Researcher: The target is a SnoaL-like domain-containing protein: MRKGLILFGLAMLPATALGAVEPAVHADQREGTMENSTEHNIAVVKQMIAAWEERDADAIAEMFTEDGVLHSVMIDPIKGREAIRPRMAFLVDNASEMKLNVRNWAVTGNTVFIEREDEFVFKGHAGKVPVVGVLVIEGDKVAEWREYYDRAELLEAMGVEGDF

The starting binder is a nanobody, numbered sequentially along its chain: QVQLQESGGGLVQPGGSLRLSCAASGFTFSSYAMNWVRQAPEKGLEWVSAISPGGDRTYYKDSVKGRFTVSRDNAKNTLYLQMNSLKPEDAAQYYCAKDIPGPFLFFWYRGQGTQVTVSS

What is the site like?

Modeller: Structures and outcomes here are all computed, not measured. The binder's framework and CDR2 rest against a target helix carrying Pro86, Arg87 and Phe90. CDR3 reaches into a largely hydrophobic region that includes target Trp52, Tyr149, Met158 and Phe164.

Researcher: Compare each variant with the incumbent, the best design so far. Predict the consequence of Arg57Pro with Ile100Asp for target engagement.

Modeller: Probably weaker engagement. Arg57 in CDR2 forms a salt bridge with target Asp93, and Ile100 in CDR3 lies against target Phe164. The variant cannot be placed reliably, but it plausibly sacrifices both a charge pair and a hydrophobic contact.

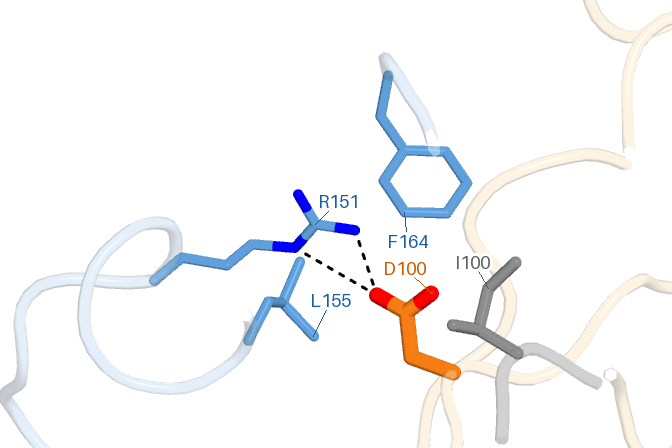
Ile100Asp is shown near target Arg151, Leu155 and Phe164, with the old side chain gray, the new orange and target residues blue. In every panel, a dashed line is a polar contact in that particular model; the text counts only contacts that most of the models share.

Researcher: Should I expect Arg57Asn with Asp99Trp to boost binding?

Modeller: No, expect a decline. Asp99 in CDR3 pairs with target Arg87, so these changes remove the binder's charges from both salt bridges. That may be the cost, though the new geometry is uncertain.

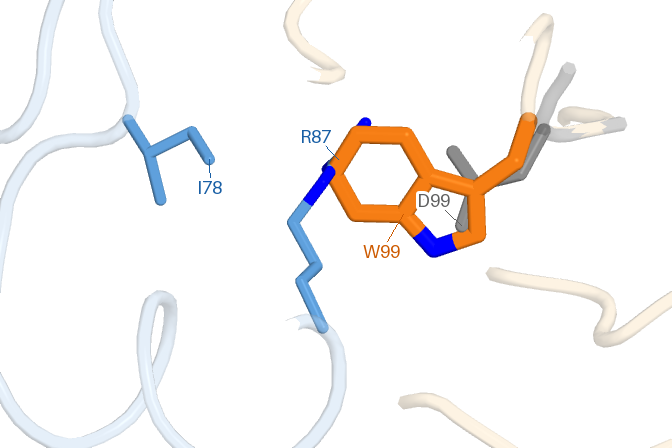
Asp99Trp is overlaid on the incumbent's pose beside target Ile78 and Arg87.

Researcher: Do Phe104Gly and Phe107Leu make it bind better?

Modeller: No, predicted binding stays about the same, so the start remains the incumbent. In CDR3, Phe104 contacts target Trp52, Tyr149 and Leu154, with backbone hydrogen bonds to Ser72 and Tyr149; glycine only grazes that area. Binder position 107 trades target Arg151 and Phe164 for Arg87. The pose shifts, bringing binder Pro103 onto target Leu154 and binder Trp108 onto target Phe164, which may compensate.

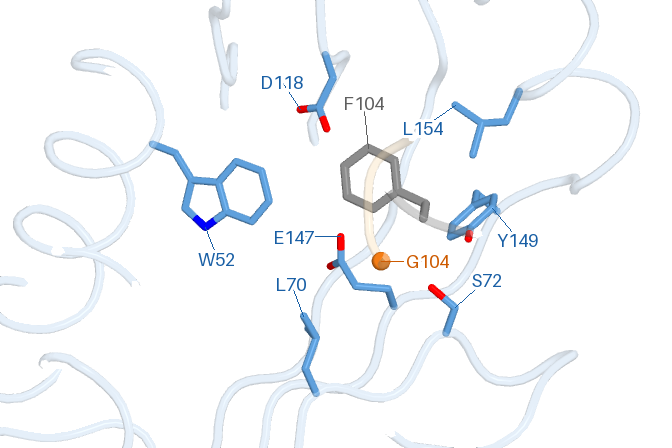
Phe104Gly is shown among target Trp52, Ser72, Tyr149 and Leu154.

Researcher: Is Arg57Gly with Phe104Met tolerated without loss of affinity?

Modeller: No, affinity is predicted to fall. The bridge to target Asp93 goes, and a flexible chain replaces the ring beside target Trp52. Without a dependable pose, either could be responsible.

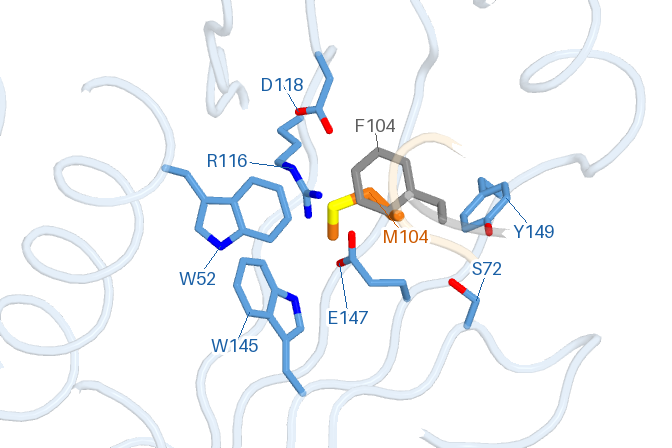
Phe104Met is overlaid on the incumbent's pose near target Trp52, Ser72 and Tyr149.

Researcher: Predict what Pro103His with Phe107Glu does to engagement.

Modeller: It probably weakens. In the incumbent, CDR3's Pro103 sits against target Leu91 and Met158, and its Phe107 against target Arg151 and Phe164. Polar replacements may suit these mostly greasy neighbours poorly, although their placement is unresolved.

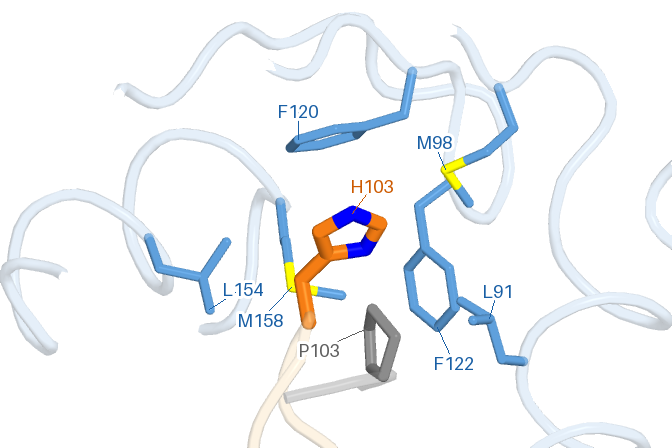
Pro103His is overlaid on the incumbent's pose near target Leu91, Phe122 and Met158.

Researcher: Should I expect a boost from Ile100Val with Phe107Leu?

Modeller: No, expect about the same binding, and neither change is kept. Both original residues touch target Phe164. Smaller hydrophobic side chains may serve similarly, but there is no trustworthy pose to confirm it.

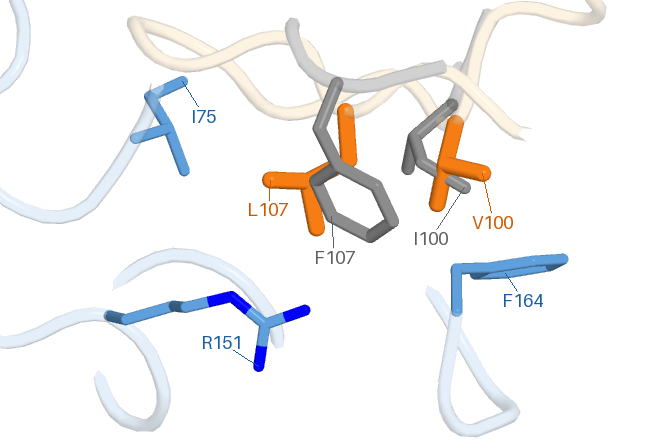
Ile100Val and Phe107Leu are overlaid on the incumbent's pose near target Ile75, Arg151 and Phe164.

Researcher: Does Phe104Met with Phe106Ile improve binding?

Modeller: No, it is predicted to bind worse. Phe106 in CDR3 nestles against target Ile78, Arg87 and Met88. Removing two aromatic rings may leave the site underfilled, though the new contacts are unknown.

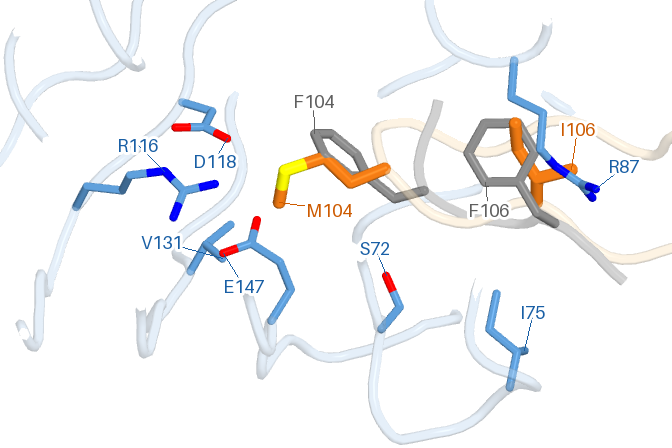
Phe104Met and Phe106Ile are overlaid on the incumbent's pose near target Ser72, Ile75 and Arg87.

Researcher: Is Ile100Asp with Trp108Asp tolerated?

Modeller: No, modelled affinity is lost. Binder Ile100 leans on target Phe164, and Trp108, also in CDR3, on target Arg87. Aspartate could in principle pair with arginine, but no convincing arrangement emerges, and both changes discard nonpolar surface.

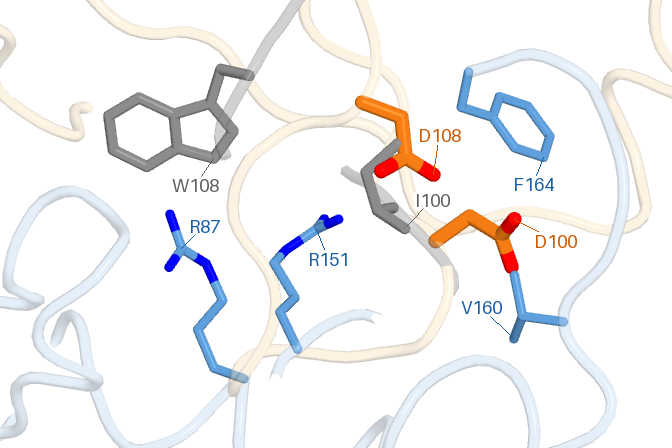
Ile100Asp and Trp108Asp are shown with target Arg87, Arg151 and Phe164.

Researcher: Predict the consequence of Asp99Glu with Phe106Tyr.

Modeller: Probably stronger engagement, making this the incumbent. Glu99 keeps the salt bridge to target Arg87, while Tyr106 holds target Ile78 and Arg87 but leaves Met88. Binder Ala50, Ser52 and Tyr59 gain contact with target Phe90 as binder Pro53 loses it, and binder Trp108 leaves target Arg87. Better seating on the helix may explain the gain, which belongs to the pair.

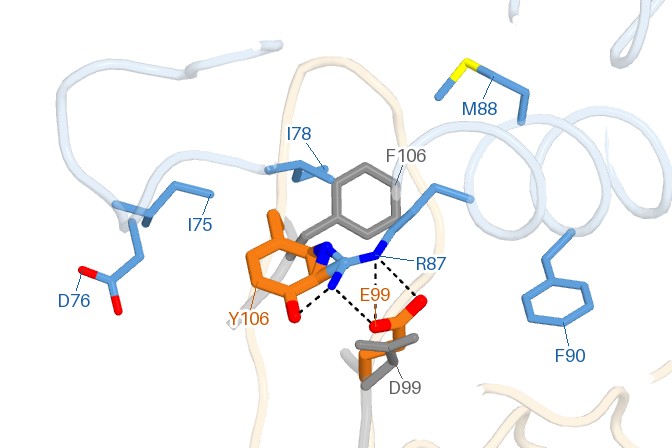
Asp99Glu and Phe106Tyr are shown with target Ile78, Arg87, Met88 and Phe90.

Researcher: Should I expect Glu99Asp with Gly102Leu to boost binding?

Modeller: Yes, a boost is predicted, and both carry forward. Back as aspartate, binder position 99 loses its bridge and only brushes target Arg87 and Phe90. However, CDR3's Gly102 hardly reaches target Leu91, whereas leucine settles against target Met158. The added hydrophobic contact plausibly outweighs the lost bridge.

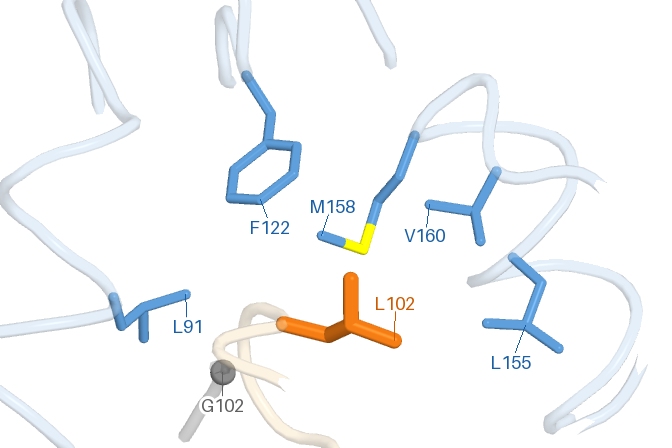
Gly102Leu is shown among target Leu91, Phe122, Met158 and Val160.

Researcher: Do Ile100Asp and Phe107Leu make this incumbent bind better?

Modeller: No, predicted binding is far worse, with no reliable pose. Phe107Leu also appears in both roughly neutral variants, so suspicion falls on replacing binder Ile100 with a charge beside target Phe164, though the background differs.

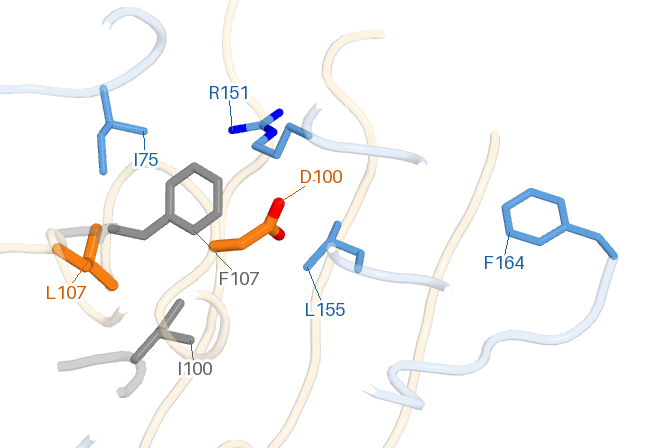
Ile100Asp and Phe107Leu are shown with target Ile75, Arg151 and Phe164.

Researcher: Is Leu102Asn with Tyr106Leu tolerated without loss of affinity?

Modeller: No, a large loss is expected. The incumbent's Leu102 touches target Met158, and its Tyr106 touches target Ile78. Making one polar and removing the other's ring could undermine both contacts, but the variant's structure is uncertain.

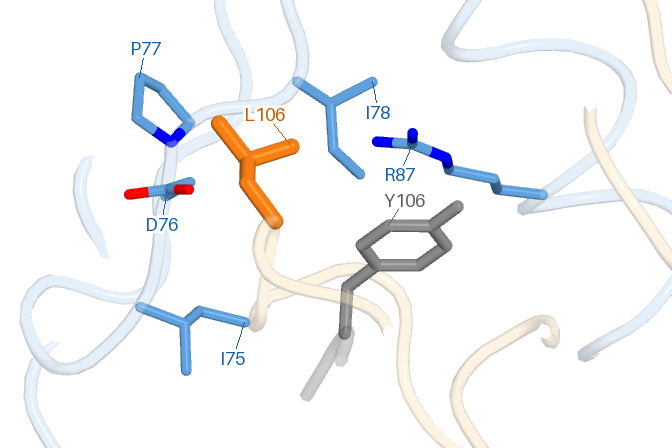
Tyr106Leu is overlaid on the incumbent's pose near target Ile75, Ile78 and Arg87.

Researcher: Predict how Ile100Lys with Phe104Trp affects engagement.

Modeller: Probably much weaker engagement. Lysine puts a charge where isoleucine meets target Phe164, and tryptophan enlarges the ring beside target Trp52 and Tyr149. With no settled pose, contacts cannot separate their effects.

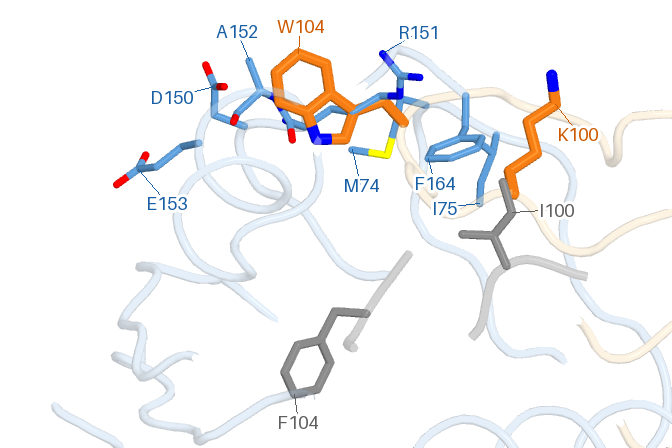
Ile100Lys and Phe104Trp are overlaid on the incumbent's pose near target Ile75, Arg151 and Phe164.

Researcher: Should I expect a boost from Asp99Glu with Pro101Ser?

Modeller: Yes, expect a boost; this becomes the incumbent. The longer glutamate restores the bridge to target Arg87 and rests on Phe90. In CDR3, Ser101 keeps proline's contact with target Phe90 and adds Leu91. Binder Leu105 gains target Ile75, and binder Tyr106 gains target Leu70 and Met88, while binder Ser52 leaves target Phe90. Removing proline's constraint may help the loop settle.

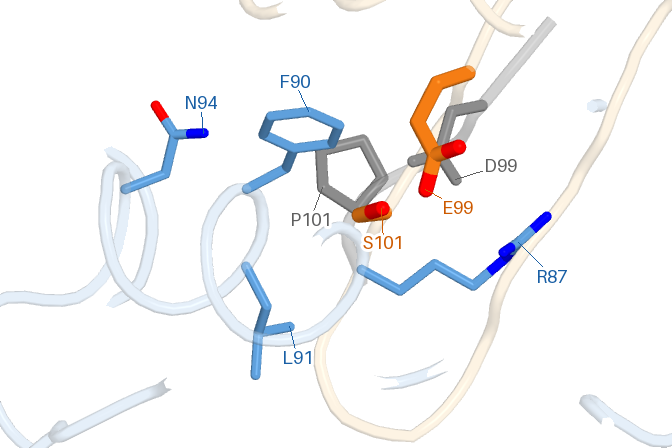
Asp99Glu and Pro101Ser are shown with target Arg87, Phe90 and Leu91.

Researcher: Does Phe104Trp with Phe107Val make it bind better?

Modeller: Yes, predicted binding goes up, and both are kept. Trp104 retains the backbone hydrogen bonds to target Ser72 and Tyr149 and contact with Asp118, exchanging target Trp52 for Met98 and Leu154. Binder position 107 moves from target Arg151 and Phe164 to Ile75. Binder Ser101 and Tyr106 lose target Phe90 and Arg87, respectively. The larger ring may fill the site better, which suggests lysine is the liability in the earlier tryptophan variant.

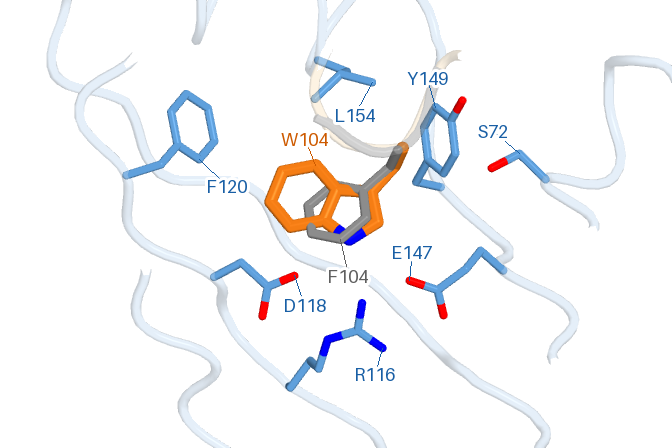
Phe104Trp is shown among target Ser72, Asp118, Tyr149 and Leu154.

Researcher: Which design ranks highest overall?

Modeller: This incumbent, carrying Asp99Glu, Pro101Ser, Gly102Leu, Phe104Trp, Phe106Tyr and Phe107Val: QVQLQESGGGLVQPGGSLRLSCAASGFTFSSYAMNWVRQAPEKGLEWVSAISPGGDRTYYKDSVKGRFTVSRDNAKNTLYLQMNSLKPEDAAQYYCAKEISLPWLYVWYRGQGTQVTVSS

It is predicted to bind far better than the start, with a confidently modelled interface.

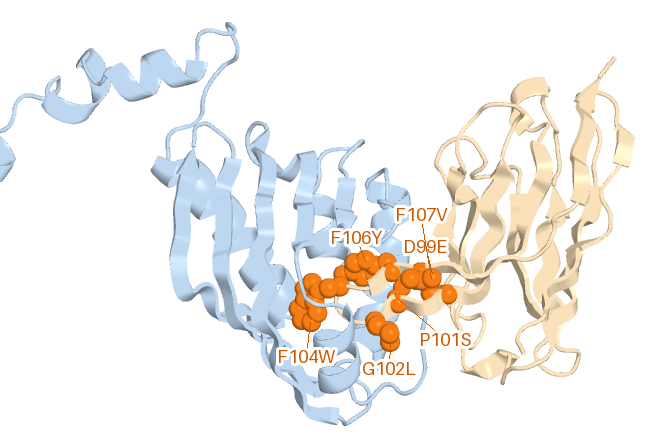
The whole complex shows the target pale blue, the binder pale orange and side chains differing from the start as orange spheres.

Researcher: What does this target want from a binder?

Modeller: Changes come in pairs, so individual preferences are inferences. Along the helix, the predictions favor two salt bridges: binder Arg57 to target Asp93, and binder Glu99 to target Arg87. Binder Trp47, Ala50 and Tyr59 cover the helix around target Pro86 and Phe90.

In CDR3 they favor mostly hydrophobic side chains: isoleucine or perhaps valine at 100 against target Phe164, leucine at 102 and proline at 103 against target Phe122 and Met158, and an aromatic at 106 against target Ile78. The best design also has serine at 101, valine at 107 and tryptophan at 104, whose backbone bonds to target Ser72 and Tyr149, although glycine is tolerated there in a shifted pose.

The predictions disfavor variants that put either charge at binder position 100, replace Arg57, or use methionine at 104 or an aliphatic residue at 106. The polar replacements at 102, 103, 107 and 108 likewise appear only in variants predicted to bind worse.